User: The target is ribosome-binding factor A from Endomicrobiia: MPLSYKRSVRVSELIQQTISSIVREMKDLDAGLVTVMGANLTDDLLSCKIYYSVLGSEEYKKKVAGILKRSTKQVRHKLALRLNLRCTPTISFVYDDSNERATKVFDMLQRIEEEKDKCIF

The starting nanobody is: EVQLVESGGGLVQPGGSLTLSCAASGFIGPFFYMAWYRQAPGKKRELVAGVFGDGMLDYMDSVKGRFTISRDNAKNSVYLQMNSLRAEDTAVYYCAASRGLGPDPEYWGQGTLVTVSS

This is the structural model for those sequences.
């Protein structure tokens, strides 16, 4: 019963869920095109890699990467506030090219385009 | 400074029930994590149940279905409802709290003894 192992999984899940919510609230990003896939906290608890994926062109992927890089301090601050942590790990965003996330975002884009076609004016 | 004070321990027969309570003082706002640990004579201290600030729960396997952890963030308190008690549950129970991501809680109570005996 290695409780420290189970705690590590729980903590990573909480960080992922919290960062996903923070990213979803960012006004600089297009809704539904950016997905947080995971969080990897180092053993010393000082840094955390946040894996994300983007649906879109290479140009859009570069735009998102720039936005996330410029936002790391703000995201870290919001993470600390939401989890009420005394010490918060540094955050870095790492692109993940998983096809599964692209499929979910693609379905959302199809619904948006269908709504646009209904609005002829 | 932060203090954790446990109450509710005592002597109970097998199959009986107890409610442990822990109140925190010296800290305003919810802890990231609150938990109950226990230590039986000659055994290592072990996590019994924990609760994160978002309400996510964690139980050791042997107490699942018998014990329920809950917290009251307004009172900065955590509770352990213990049902269907067994002799193997006999231990000193410690309240713990953390504001860190690490495995070891930063704050501990002094403990309350629970004895399950015929």
């Amino acid at each position: 019963m290695p409780l420290s192992y189970k705690r590590s999984v729980r903590v990573s899940e909480l960080i992922q869920q919290t960062i996903s919510s923070i990213v979803r609230e960012m006004k600089d990003l297009d809704a539904g095109l950016v997905t947080v896939m995971g969080a990897n906290l180092t053993d010393d608890l000082l840094s955390c890699k946040i894996y994300y994926s983007v649906l879109g062109s290479e140009e859009y992927k570069k735009k998102v990467a720039g936005i996330l890089k410029r936002s790391t301090k703000q995201v870290r601050h919001k993470l600390a506030l939401r989890l009420n942590l005394r010490c918060t790990p540094t955050i870095s965003f790492v692109y993940d090219d998983s096809n599964e996330r692209a499929t979910k975002v693609f379905d959302m884009l199809q619904r948006i385009e269908e709504e646009k076609d209904k609005c002829i004016f | 400074e932060v203090q954790l004070v446990e109450s509710g321990g005592g002597l109970v027969q097998p199959g009986g029930s107890l409610t442990l309570s822990c109140a925190a003082s010296g800290f305003i706002g919810p802890f990231f994590y609150m938990a109950w640990y226990r230590q039986a004579p000659g055994k290592k201290r072990e996590l019994v149940a924990g609760v994160f600030g978002d309400g996510m729960l964690d139980y050791m396997d042997s107490v699942k279905g018998r014990f329920t952890i809950s917290r009251d963030n307004a009172k900065n308190s955590v509770y352990l409802q213990m049902n269907s008690l067994r002799a193997e549950d006999t231990a000193v129970y410690y309240c713990a709290a953390s504001r860190g991501l690490g495995p070891d809680p930063e704050y501990w109570g002094q403990g309350t003894l629970v004895t399950v005996s015929s």

How does it sit on the target?

Model: It covers a helical face and nearby loops. Numbering sequentially along each chain, binder Phe32, Phe52 and Leu101 meet a nonpolar patch that includes target Val11, Leu14, Leu83 and Leu85. Binder Asp58 and Glu106 form salt bridges with target Lys6 and Arg86, respectively. None of these binders has been made or assayed, so all structures and binding effects are predictions.

User: Taking the best design so far as the template, what do R99Y and E106Q do?

Model: Predicted affinity holds about level, and the template stays. In CDR3, Tyr99 keeps the arginine's backbone hydrogen bond and packing with target Arg86, while Gln106 gives up the salt bridge. Each edit may be harmless, or their effects may cancel.

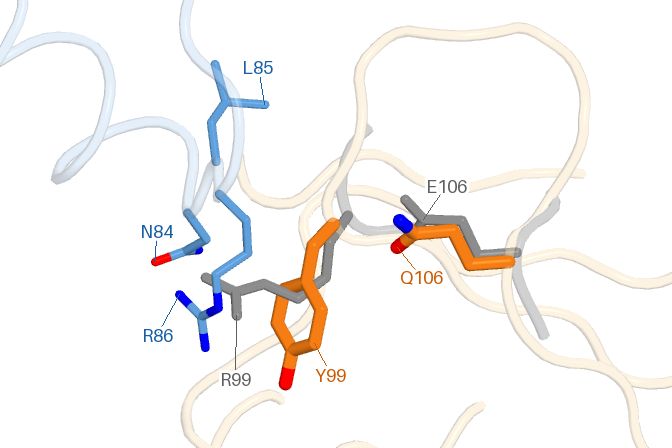
R99Y and E106Q near target Asn84, Leu85 and Arg86, with old side chains gray, new ones orange and target residues blue. These views use one predicted model apiece and draw its polar contacts as dashes; some don't hold up in repeat predictions, and the text doesn't count them.

User: What about R99F with G102Y?

Model: Predicted affinity falls. In the template, these positions make backbone hydrogen bonds to target Arg86 and Arg7, but the mutant cannot be placed reliably. The loop may need a small residue at 102, though neither edit is isolated.

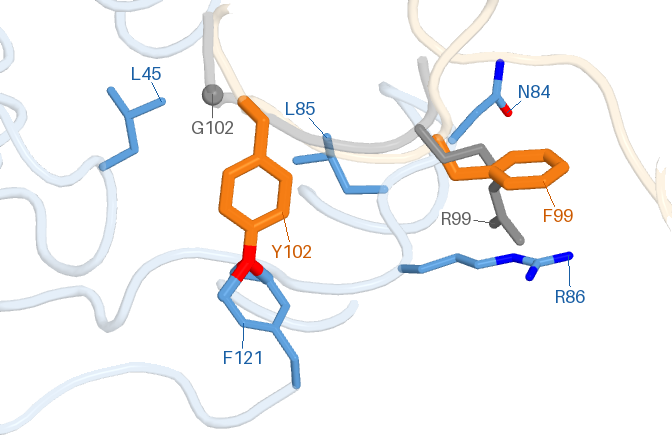
R99F and G102Y beside target Leu45, Asn84, Leu85 and Arg86.

User: And F52Q, in CDR2?

Model: Predicted affinity falls sharply. Binder Phe52 lies against target Arg10 and Leu14, and the mutant has no dependable pose. A flexible, polar glutamine probably cannot replace the ring's broad packing surface.

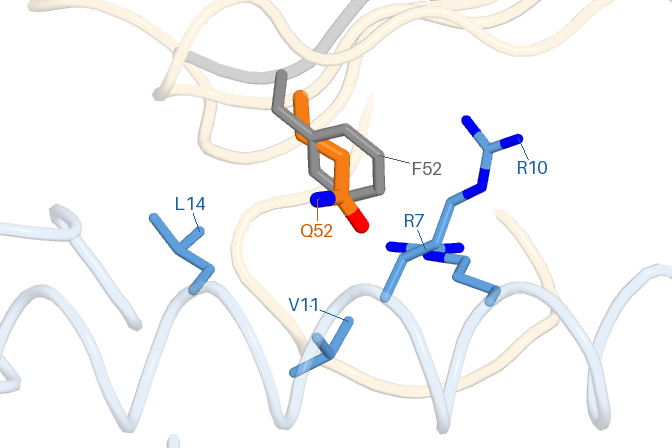
F52Q among target Arg7, Arg10, Val11 and Leu14.

User: What does E106D do?

Model: Predicted affinity rises, and this mutant becomes the template. Aspartate keeps the salt bridge to target Arg86, while binder Asp58 stops packing against target Lys6. The shorter acid may give up less freedom in forming the same pair.

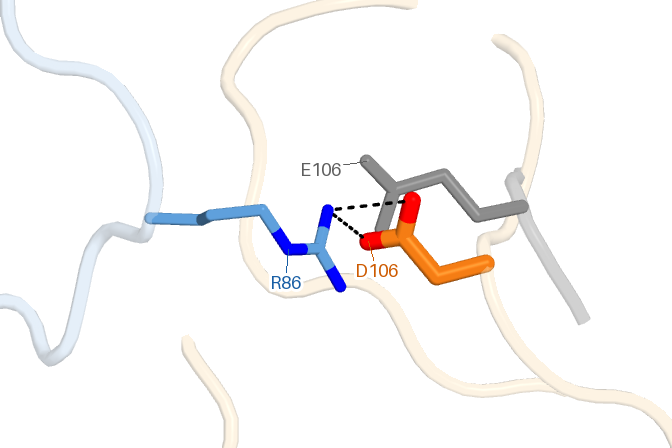
E106D next to target Arg86.

User: How does Y107Q fare?

Model: It lowers predicted affinity. In CDR3, Tyr107 only grazes target Arg86, and glutamine makes no lasting contact. So small a difference hardly explains the result.

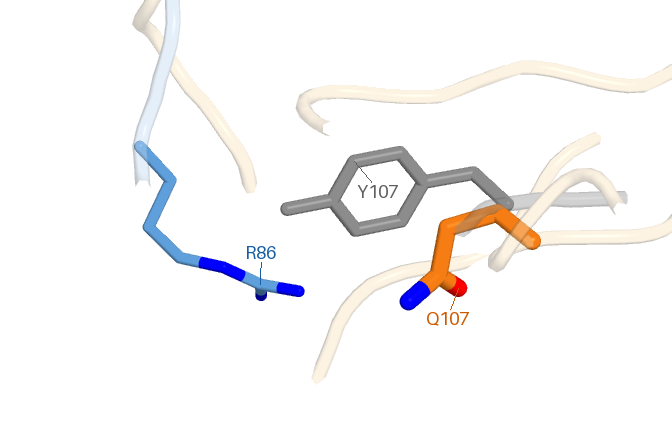
Position of Y107Q relative to target Arg86.

User: What about D58A with R99Y?

Model: Predicted affinity falls steeply. In the template, Asp58 brushes target Leu3, Lys6 and Arg10, and Arg99 lies along target Arg86. The mutant's placement is uncertain. Removing an acid near basic residues may hurt, but the edits cannot be separated here.

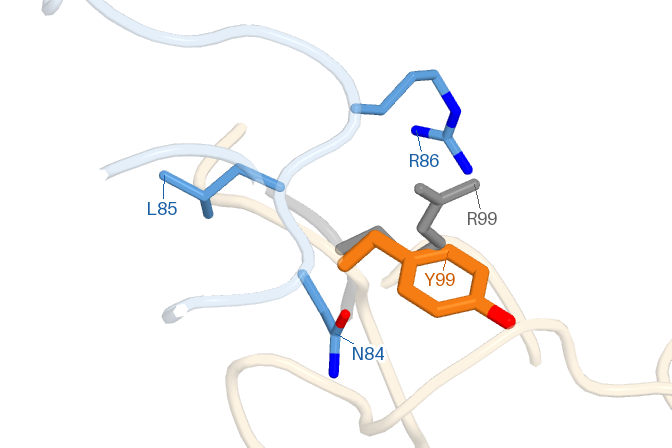
R99Y near target Asn84, Leu85 and Arg86, with the mutant laid onto the template's pose.

User: And F52Y with L57T?

Model: Predicted affinity rises, so both edits join E106D in the template. Tyr52 keeps the packing against target Arg10 and Leu14 and adds a hydrogen bond to target Arg7. Thr57 retains the backbone bond to target Arg10, which binder Asp58 now meets through packing and a salt bridge. The added polar contacts plausibly suit these arginines, but the credit belongs to the pair.

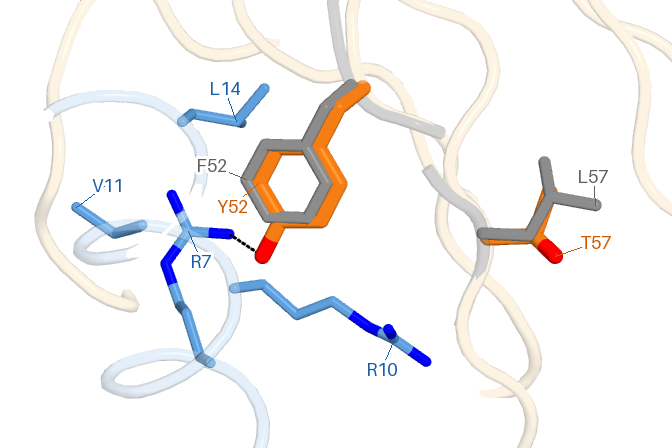
F52Y and L57T with target Arg7, Arg10, Val11 and Leu14.

User: What happens with D54F?

Model: There is a large fall in predicted affinity. In CDR2, Asp54 rests on target Leu14, and phenylalanine also reaches target Arg82 and Leu83. Meanwhile, binder Leu101 shifts from target Leu41 to Leu45. The ring may gain its contacts by disturbing the fit elsewhere.

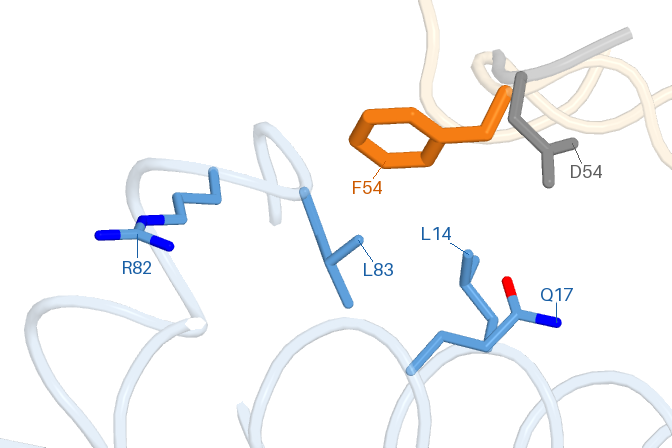
D54F beside target Leu14, Gln17, Arg82 and Leu83.

User: And Y33Q, in CDR1?

Model: Predicted affinity drops a long way. Binder Tyr33 leans on target Arg7, and no reliable pose emerges with glutamine. An aromatic face suits arginine's flat charged group, and that support is probably lost.

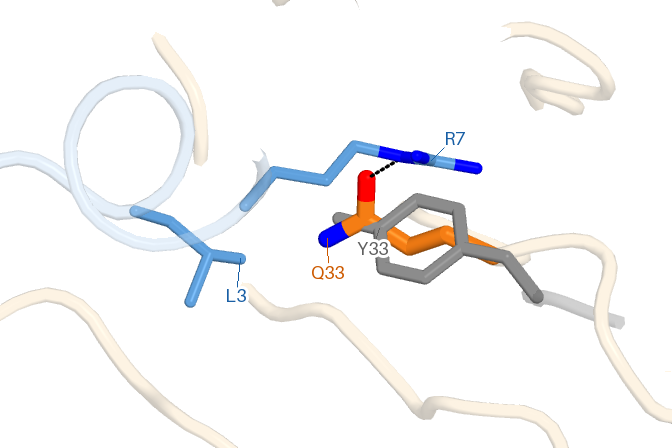
Y33Q near target Leu3 and Arg7.

User: What does G53I do?

Model: It raises predicted affinity and is carried into the template. Gly53 in CDR2 has no persistent contact, whereas isoleucine reaches target Leu83. The branched side chain probably covers more of the nonpolar patch.

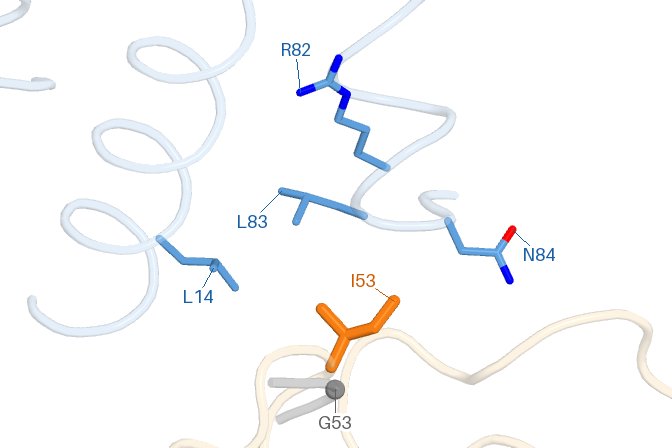
G53I with target Leu14, Arg82, Leu83 and Asn84.

User: How about G100R?

Model: Predicted affinity falls. The backbone of binder Gly100 hydrogen-bonds to target Arg7, whereas arginine only skims target Arg7 and Leu85. Binder Tyr52 gains contacts, but Leu101 again trades target Leu41 for Leu45. A bulky positive residue may unsettle CDR3 on this basic surface.

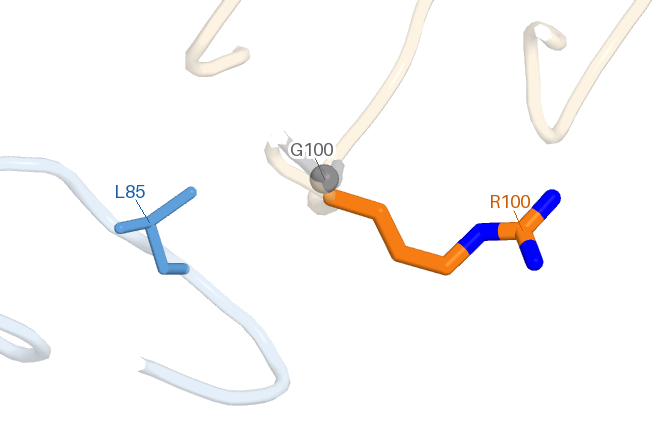
G100R beside target Leu85.

User: And L101Y?

Model: Predicted affinity falls heavily. Binder Leu101 nestles among target Val11, Leu41, Leu85 and Pro89. Tyrosine loses Leu41, reaches target Leu45 and Thr88, and hydrogen-bonds to the Leu45 backbone. Its hydroxyl may draw the ring away from the oily pocket.

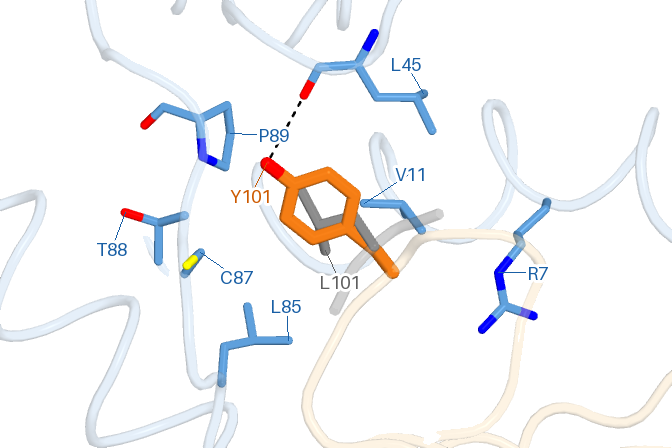
L101Y among target Val11, Leu45, Leu85, Thr88 and Pro89.

User: What about L101Q?

Model: This edit also brings a steep fall in predicted affinity. Glutamine bonds to the backbones of target Leu45 and Cys87 but loses the packing with target Leu41, Leu85 and Pro89. The new hydrogen bonds apparently cannot repay the lost nonpolar burial.

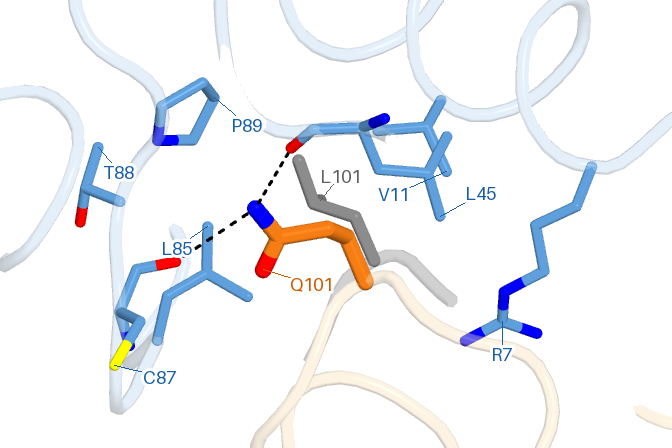
L101Q among target Arg7, Val11, Leu45 and Cys87.

User: How do R99K and D106Y fare together?

Model: Predicted affinity goes down. Lys99 keeps the arginine's contacts with target Arg86, while Tyr106 replaces the salt bridge with a glancing touch. The lost charge pair may matter, although the earlier mutant containing E106Q loses it without a net cost.

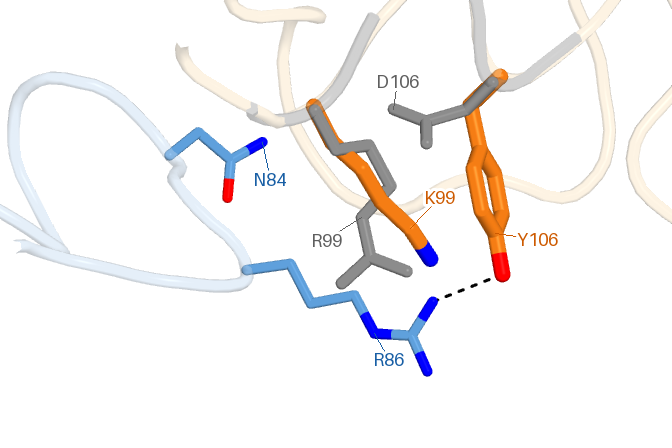
R99K and D106Y near target Asn84 and Arg86.

User: And L101F?

Model: Predicted affinity is about unchanged, so leucine stays. Phenylalanine keeps all of leucine's partners, including target Leu41, and adds target Ile15 and Leu83. Binder Arg99 gains hydrogen bonds to target Asn84, while binder Phe32 loses target Val11. The pocket seems to accept a ring if it is nonpolar.

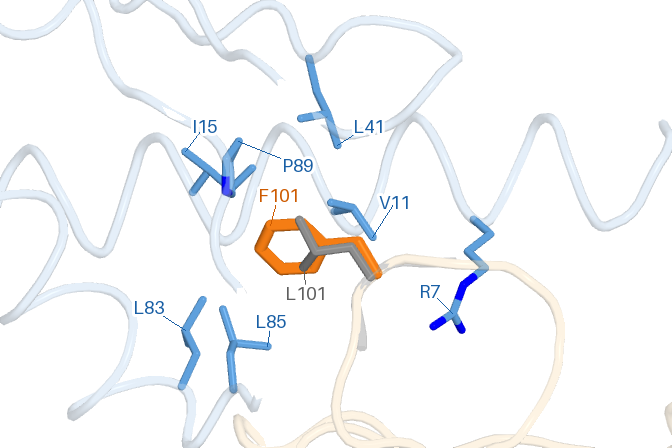
L101F with target Val11, Ile15, Leu41, Leu83, Leu85 and Pro89.

User: What does R99Q do?

Model: It leaves predicted affinity much the same, and Arg99 remains in the template. Glutamine keeps the backbone bond and packing with target Arg86, adds a hydrogen bond and removes a like-charge pairing. The lack of gain suggests that the backbone contact matters more than the side chain.

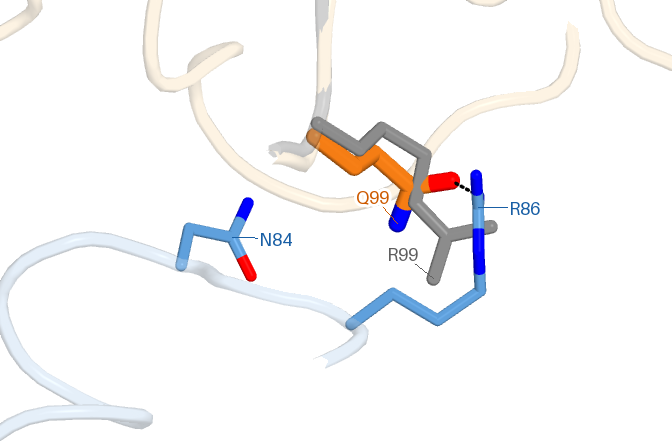
R99Q beside target Asn84 and Arg86.

User: What about F32Y with Y33G?

Model: Predicted affinity falls sharply. Tyr32 keeps target Leu14, Leu83 and Leu85 but loses Val11, and Gly33 no longer supports target Arg7. Binder Gly100 also loses its bond to Arg7, and binder Leu101 moves from target Leu41 to Leu45. Losing the ring at 33 fits the Y33Q result, though F32Y may contribute.

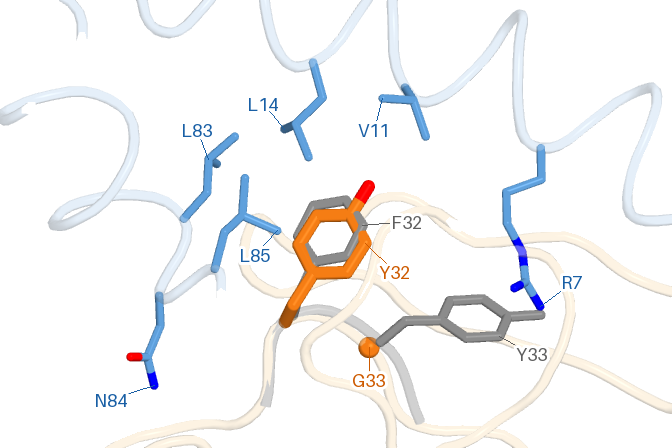
F32Y and Y33G with target Arg7, Val11, Leu14, Leu83 and Leu85.

User: And F27L?

Model: Predicted affinity stays roughly even, and the edit is not kept. Either side chain makes only faint contact with target Asn84. Binder Ile28 and Arg99 gain hydrogen bonds to that residue, but this CDR1 position appears peripheral.

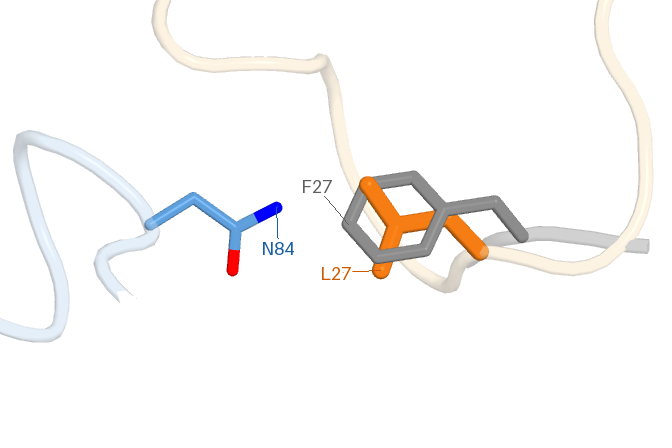
F27L next to target Asn84.

User: How about F32L with Y33R?

Model: Together they lower predicted affinity. Leu32 keeps target Leu83 and Leu85 but loses Val11 and Leu14, which binder Tyr52 and Ile53 pick up. Arg33 puts a positive charge beside target Arg7 in place of a ring. Reduced packing and repulsion could both contribute.

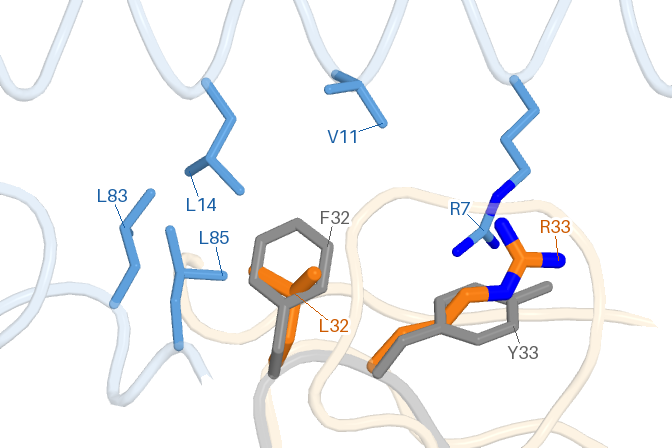
F32L and Y33R near target Arg7, Val11, Leu14, Leu83 and Leu85.

User: Which design comes out best overall?

Model: The template carrying F52Y, G53I, L57T and E106D, whose predicted affinity is far above that of the start and whose interface is modelled with confidence. Its sequence is: EVQLVESGGGLVQPGGSLTLSCAASGFIGPFFYMAWYRQAPGKKRELVAGVYIDGMTDYMDSVKGRFTISRDNAKNSVYLQMNSLRAEDTAVYYCAASRGLGPDPDYWGQGTLVTVSS

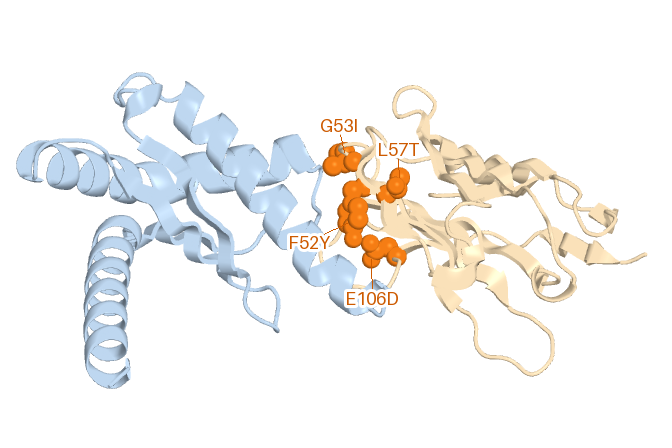
The whole final complex, target pale blue and binder pale orange, with side chains that differ from the start as orange spheres.

User: What does this target want from a binder?

Model: The predictions favor nonpolar side chains over its leucine-rich patch: phenylalanine at binder position 32, isoleucine at 53, and leucine or phenylalanine at 101, reaching target Leu41. For the surrounding arginines, they favor binder Tyr33 against target Arg7, Tyr52 together with Thr57 near target Arg7 and Arg10, and Asp106 opposite target Arg86. Glycines at binder positions 100 and 102 appear to suit the backbone bonds to target Arg7, while positions 27 and 99 tolerate some change.

They argue against polar groups at 101, removing the rings at 33, 52 or 107, phenylalanine at 54, and probably added positive charge near target Arg7. Extra contacts alone do not ensure higher predicted affinity, especially when binder residue 101 is drawn away from target Leu41.